Q: Which surface of the target does this nanobody cover?

A: It covers a patch of helices, strands and loops on beta-hydroxyacyl-ACP dehydratase from Companilactobacillus, where hydrophobic side chains lie among acidic and polar ones. All structures and binding effects here are predictions, so experiments could show something different.

Q: Here is the target: MTTKPENLIPQRYPFEFIDKFVRVEAGVEASAIKLISINEWFFSQDNPNNLIVPRPFVIEMMAQTGVGAILSLHEGENLNVFFGGIRNAMFFKDIVPGDVLNITVKMKKIKGKVGLGSGIVLRNEVVICKADLIFIIEG

And the starting nanobody: EVQLVESGGGLVQPGGSLRLSCAASGGTFSVGAMGWFRQAPGKEREFVAAIGLMVGLTAYADSVKGRFTISADNSKNTAYLQMNSLKPEDTAVYYCAKKLVGRRFDWGQGTLVTVSS

Predicted structure:
Amino acid sequence: MTTKPENLIPQRYPFEFIDKFVRVEAGVEASAIKLISINEWFFSQDNPNNLIVPRPFVIEMMAQTGVGAILSLHEGENLNVFFGGIRNAMFFKDIVPGDVLNITVKMKKIKGKVGLGSGIVLRNEVVICKADLIFIIEG
Amino acid sequence: EVQLVESGGGLVQPGGSLRLSCAASGGTFSVGAMGWFRQAPGKEREFVAAIGLMVGLTAYADSVKGRFTISADNSKNTAYLQMNSLKPEDTAVYYCAKKLVGRRFDWGQGTLVTVSS
């Protein structure tokens, strides 16, 4: 532990699907940024020619962003939020290393145990992906 | 701030199985990912497996693909690593990690897995 730069090694194997929240409006919307580096964990070091972000990772990015809006509405509560599915997913362009993604999820409805969100991913103001997201809220 | 406690390590014969657990506690609840890294003596810490906490998307190092399975129980804030068909080269200290948005990695103290006759 003390003999190696821990901050360098963890940064080369990011678990991180979004880097930071930019804006969180409780129960209304959240937006986040993800910088796509060549060292992302879904780009294998043994397979450097796989330079396109897989679509399921984009869905995870949007889902995690939407949970931010839901959890901020219930600060101090011990809620569990699960992914309930997607509807109407559209992927318009591939995502590659060097891209900076702006991810926004707007909550259309939060009723009972169900949250419905509308997700959009932008690169340089260009729409990359849209999806409707279903969240299951239990707690 | 987040505390991670690994368990389930031990001595096992080649071809055997172990299940590691990593319970997270403390800090504020948030989204993120959990995963496992390992470090053999004299080697760099290497990635083993990760799981995204919303969709449950998993990823594995090539060296463990097909043999190890990561899972999570978000209601208990716990990740599991099922390790099957263990080989001597799997011998290492296994570290649980959790990555919260906008924060550095949180690491467990590690649990030793020894695969030998």

How are the residues numbered?

A: Sequentially along each chain, with no antibody numbering scheme. Every mutation is in the binder, and each round is compared with the current lead, the best design so far.

Q: What does V55I in CDR2 do?

A: Predicted binding is essentially unchanged, so valine stays. Isoleucine keeps the packing against target Ile59, Glu60 and Phe83 and the backbone hydrogen bond to Glu60, and adds target Pro56. Losses nearby, including binder Gly56's bond to Glu60, may offset that gain.

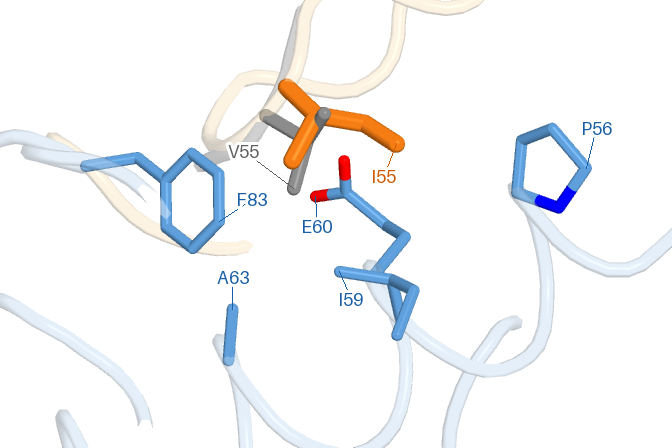
V55I, with the old side chain gray, the new one orange, and target residues including Pro56, Ile59, Glu60 and Phe83 blue. In every panel, a dashed line is a polar contact in that particular model; the text goes by what most predictions agree on, which may be fewer bonds.

Q: And V101G in CDR3?

A: Predicted binding is far weaker. Valine rests against target Ile18, Lys20 and Phe21, whereas the glycine variant cannot be placed reliably. Removing the side chain probably takes away a hydrophobic anchor.

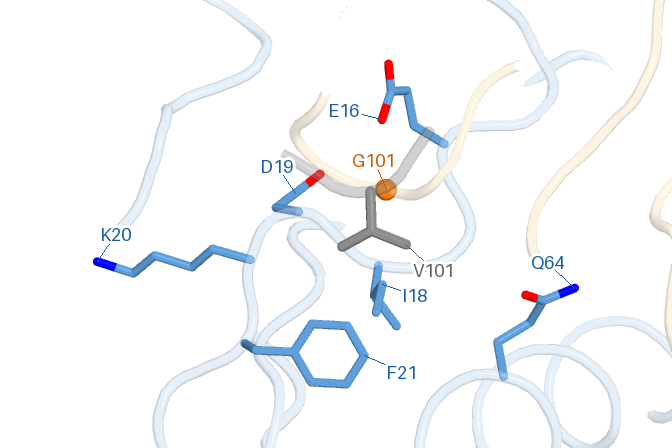
V101G beside target Ile18, Lys20 and Phe21.

Q: How does T58S in CDR2 fare?

A: It comes out about level in the prediction and is not kept. Both residues only graze target Trp41, so threonine's extra methyl group seems to matter little.

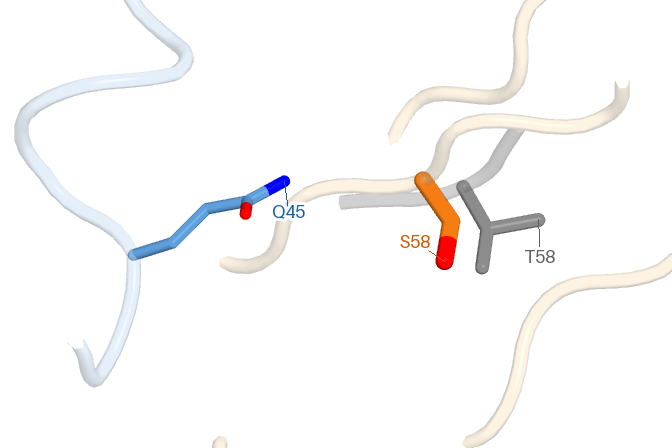
T58S with target Gln45.

Q: What about V55G?

A: It is computed to be unfavorable, with no dependable binding arrangement. Glycine cannot supply valine's packing on target Ile59 and Phe83, and may loosen the loop. Since isoleucine is tolerated, this spot appears to want nonpolar bulk.

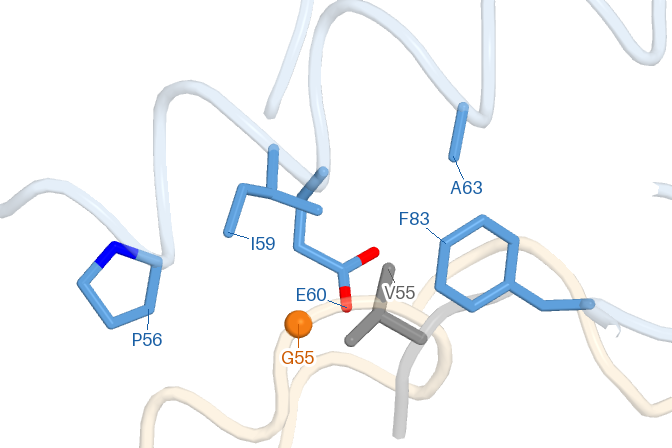
V55G near target Ile59, Glu60 and Phe83.

Q: What happens with G102S in CDR3?

A: Predicted binding is reduced. Glycine only brushes target Glu16 and Asp19, and the serine variant's placement is uncertain, so contacts do not explain this. The loop may need a backbone shape that glycine adopts more easily.

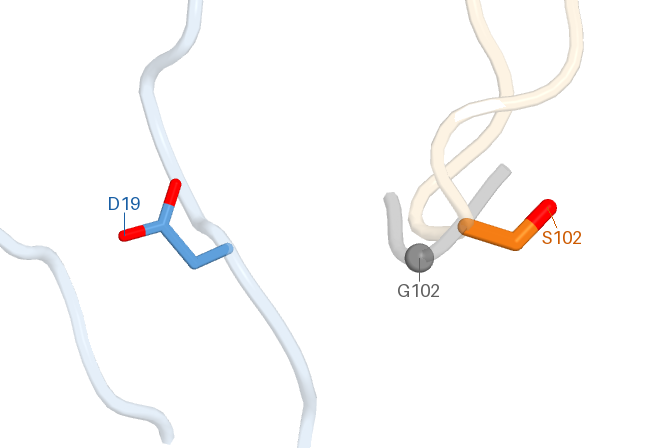
G102S with target Asp19.

Q: And A33R in CDR1?

A: It comes out behind in the prediction. Alanine sits against target Phe15 and Phe17, while arginine yields no trustworthy complex. A long, charged side chain probably fits poorly beside those rings.

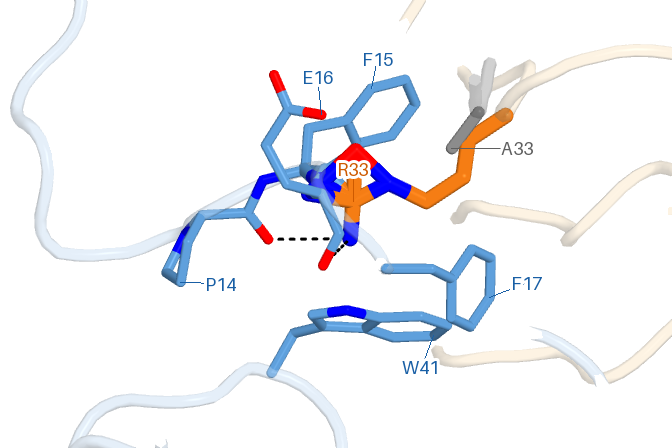
A33R near target Phe15, Glu16 and Phe17.

Q: How does a round combining G32L in CDR1 with G52L and L57Y in CDR2 turn out?

A: It is far inferior by the score, and its binding geometry is unresolved. In the current lead, binder Gly32 bonds through its backbone to target Gln64, binder Gly52 skims target Phe17, Glu60 and Gln64, and binder Leu57 lies on target Pro56 and Phe57. Enlarging all three may crowd the interface, but no single mutation can be blamed.

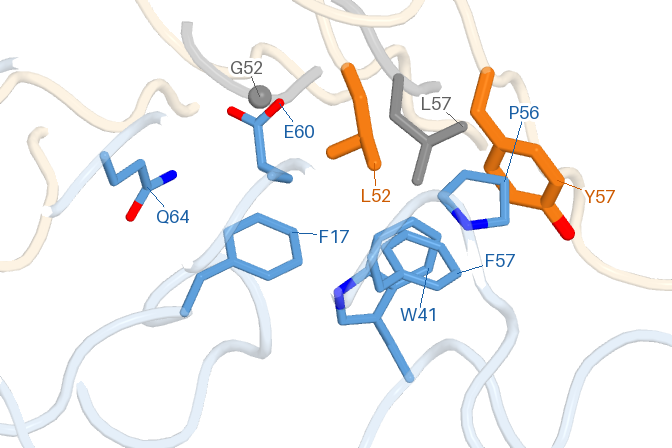
L57Y and G52L with target Phe17, Pro56, Phe57 and Glu60.

Q: What does V31I in CDR1 change?

A: Predicted binding stays about the same, and valine remains. Isoleucine keeps target Val67 and trades Gln64 for Phe21 and Leu71, suggesting that either branched side chain serves here.

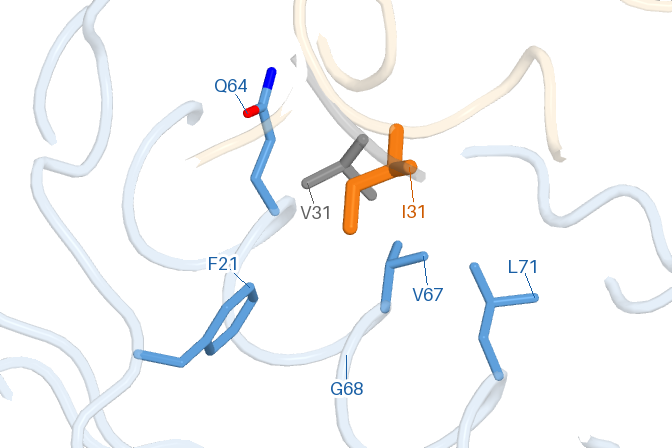
V31I among target Phe21, Gln64, Val67 and Leu71.

Q: And V55D?

A: This is computed to be strongly unfavorable, leaving no reliable placement. Aspartate puts a negative charge where valine meets target Ile59, Phe83 and Glu60. Burying it beside another acid is probably costly.

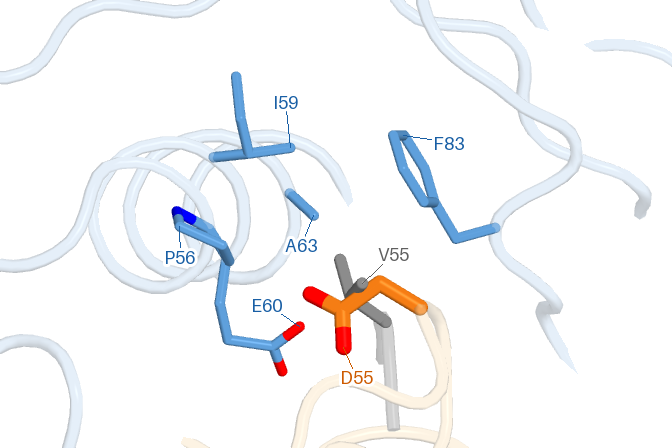
V55D beside target Ile59, Glu60 and Phe83.

Q: What comes of M54L and L57P in CDR2 together with K99R in CDR3?

A: Predicted binding is improved, and this becomes the current lead. Binder Leu54 keeps methionine's backbone bond to target Glu60 and its packing on Ala63, Gln64, Val67, Phe82 and Phe83, but drops Val81 and Phe135. Binder Pro57 retains target Pro56 and Phe57 and adds Phe17 and Glu60. Arginine preserves lysine's salt bridge to target Glu16.

Binder Leu53 also gains a backbone bond to Glu60. Proline may steady the loop around that acid, although the three mutations' effects cannot be separated.

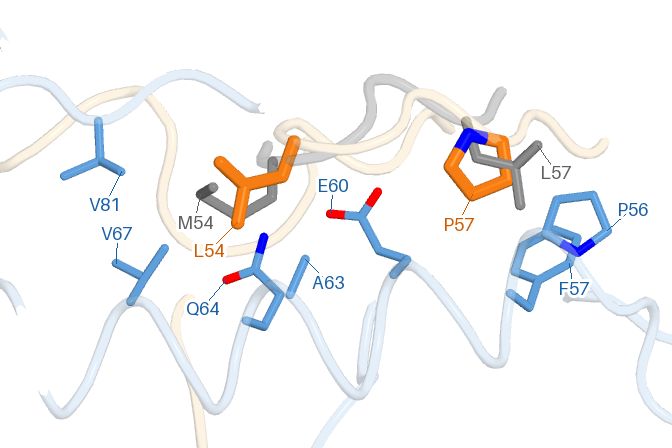
M54L and L57P with target Pro56, Phe57, Glu60, Gln64 and Val67.

Q: What does V101L do on that background?

A: It comes out ahead in the prediction and is carried forward. Leucine holds valine's contacts with target Ile18 and Phe21 and reaches Gln64. Some packing elsewhere is lost, but the longer side chain seems to fill this patch better, consistent with glycine's poor result.

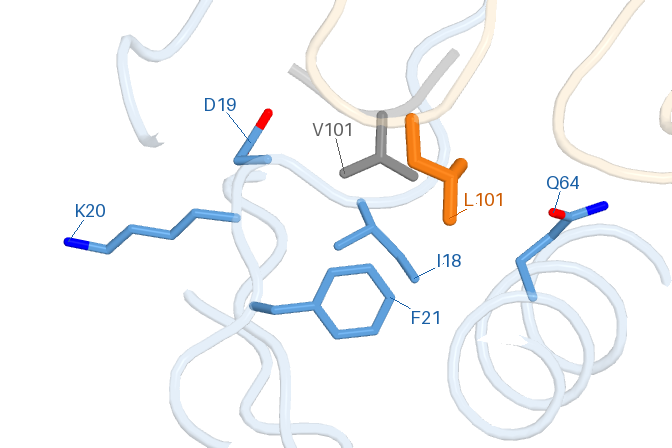
V101L near target Ile18, Phe21 and Gln64.

Q: How about G32T?

A: Predicted binding is weaker. Threonine keeps the backbone bond to target Gln64 and adds packing against it. However, binder Thr28 loses its hydrogen bond to target Leu79, and binder Ser30 loses those to target Gln64 and Val81. The added side chain may nudge CDR1 out of position.

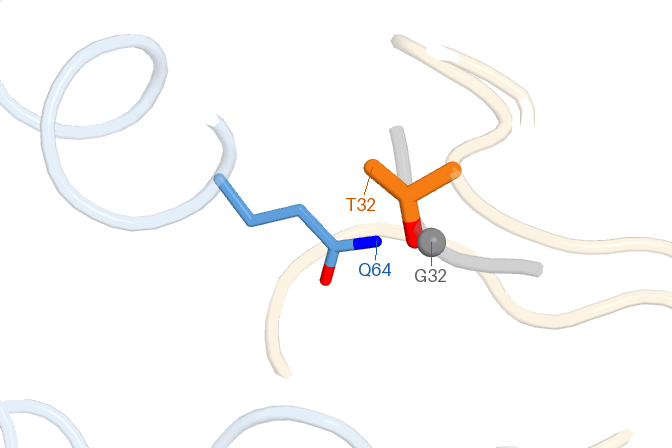
G32T beside target Gln64.

Q: What about G27D and T28Y in CDR1, plus L54F?

A: That combination falls far behind in the prediction. Binder residue 27 remains at the fringe, by target Asn78. Tyrosine replaces threonine's hydrogen bond to the target Leu79 backbone with packing on Leu71 and Leu79, while phenylalanine gains target Phe135 and loses Gln64. This round alone cannot show which mutation is responsible.

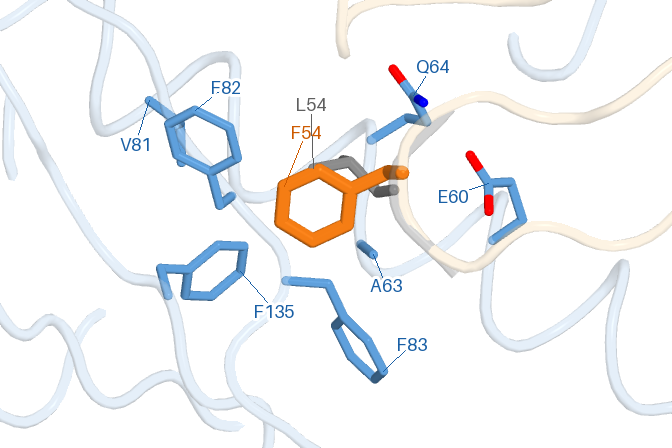
L54F with target Glu60, Val81, Phe82, Phe83 and Phe135.

Q: And G35I in CDR1?

A: It is superior by the score and joins the current lead. Glycine hardly reaches target Phe15, whereas isoleucine lies against the ring, plausibly filling a gap. Binder Phe37 gains target Pro10, though binder Ala33 and Ala50 give up Phe15 and binder Leu101 loses target Gln64.

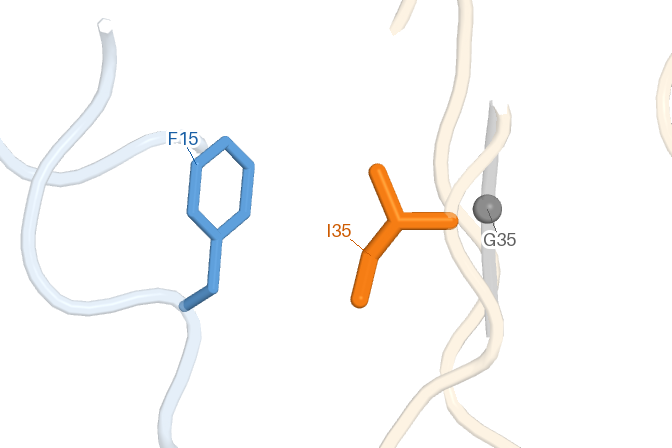
G35I beside target Phe15.

Q: What is the effect of A50F in CDR2?

A: Predicted binding is sharply reduced. Alanine touches target Trp41, and phenylalanine adds Phe17 and Phe57, but the nanobody shifts. Binder Ser30 loses its bond to target Gln64, and packing on target Leu71 and Pro10 disappears. The ring seems to make room by displacing the binder.

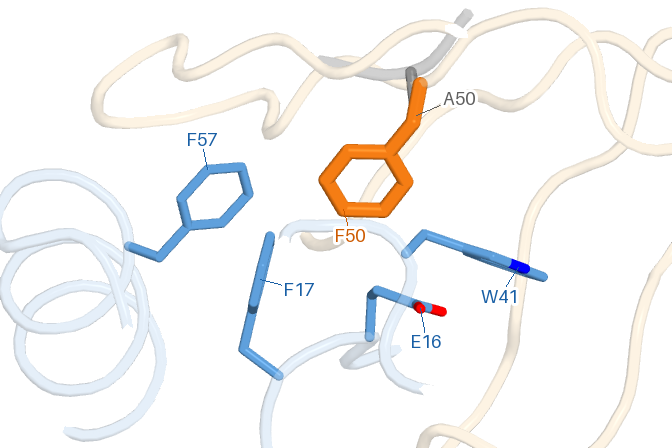
A50F among target Phe17, Trp41 and Phe57.

Q: What does L54F do alone?

A: It is computed to be highly unfavorable. Phenylalanine keeps leucine's contacts and adds target Phe83 and Phe135, yet binder Ser30, Ala33 and Ser75 lose their links to target Gln64, Phe17 and Phe82, respectively. A site that accepts methionine or leucine may not take a rigid ring without disturbing its neighbors. That could also contribute to the earlier result with G27D and T28Y.

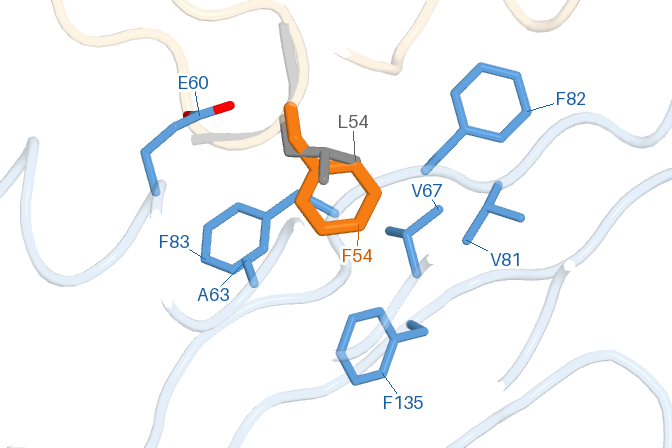
L54F near target Ala63, Val67, Phe82, Phe83 and Phe135.

Q: How do P57W, R99F and G102H fare together?

A: Predicted binding is much weaker, and no convincing complex emerges. In the current lead, binder Pro57 nestles against target Pro56, Phe57 and Glu60. Binder Arg99 pairs with target Glu16 and bonds to the target Pro14 backbone, while binder Gly102's backbone bonds to Glu16. Losing the salt bridge and adding bulky rings could both hurt, but their shares are unknown.

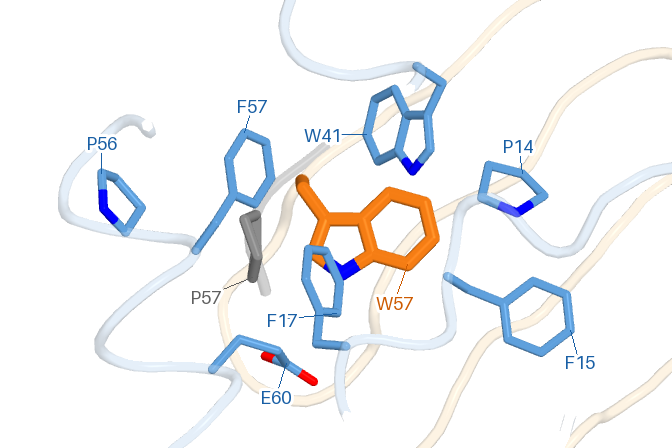
P57W with target Phe17, Trp41, Pro56, Phe57 and Glu60.

Q: And G56R in CDR2?

A: The prediction is about even, so glycine stays. Either residue bonds to target Glu60 through its backbone, and arginine forms no salt bridge, so its charge apparently adds little.

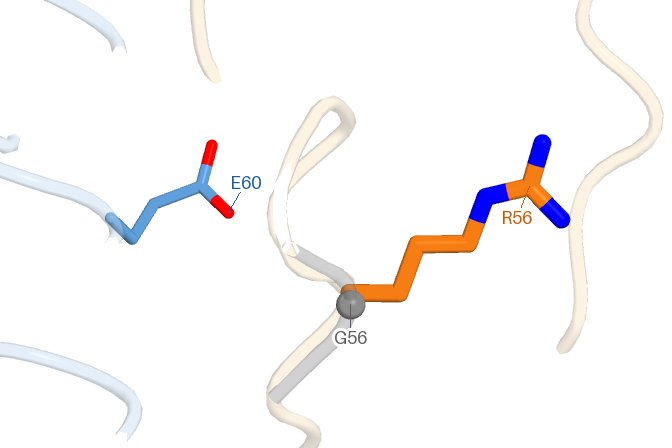
G56R beside target Glu60.

Q: Which design is best overall?

A: The one carrying G35I, M54L, L57P, K99R and V101L. Its predicted binding is far stronger than the starting nanobody's, and its interface is modelled with confidence.

Its sequence is: EVQLVESGGGLVQPGGSLRLSCAASGGTFSVGAMIWFRQAPGKEREFVAAIGLLVGPTAYADSVKGRFTISADNSKNTAYLQMNSLKPEDTAVYYCAKRLLGRRFDWGQGTLVTVSS

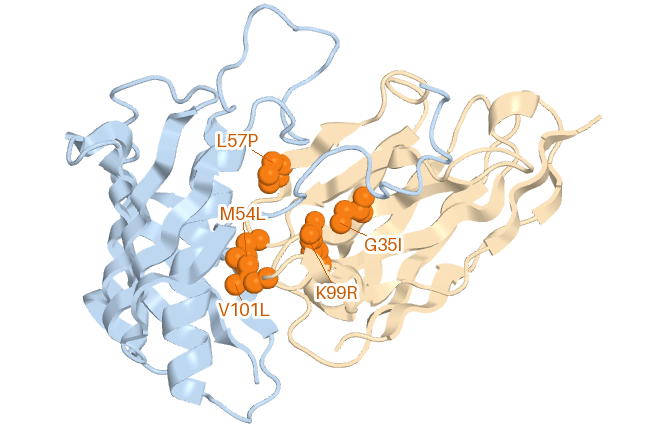
The final complex, with the target pale blue, the binder pale orange and side chains that differ from the start as orange spheres.

Q: What does this target want from a binder?

A: The predictions favor aliphatic side chains on its hydrophobic patches: binder Ile35 on target Phe15, binder Leu101 on target Ile18 and Phe21, binder Leu54 by target Val67 and Phe82, and binder Val55 on target Ile59 and Phe83.

The favored design also has polar anchors. The CDR2 backbone, next to binder Pro57, bonds to target Glu60, the CDR1 backbone bonds to target Gln64, and binder Arg99 pairs with target Glu16. The gain from binder Leu54, Pro57 and Arg99 is supported only as a set.

On the binder, the predictions favor keeping glycine at 32 and 102 and alanine at 33 and 50. They disfavor phenylalanine at 50 or 54, aspartate at 55, and removing the side chain at 55 or 101. Extra packing tends not to pay when it costs CDR1 its hydrogen bonds.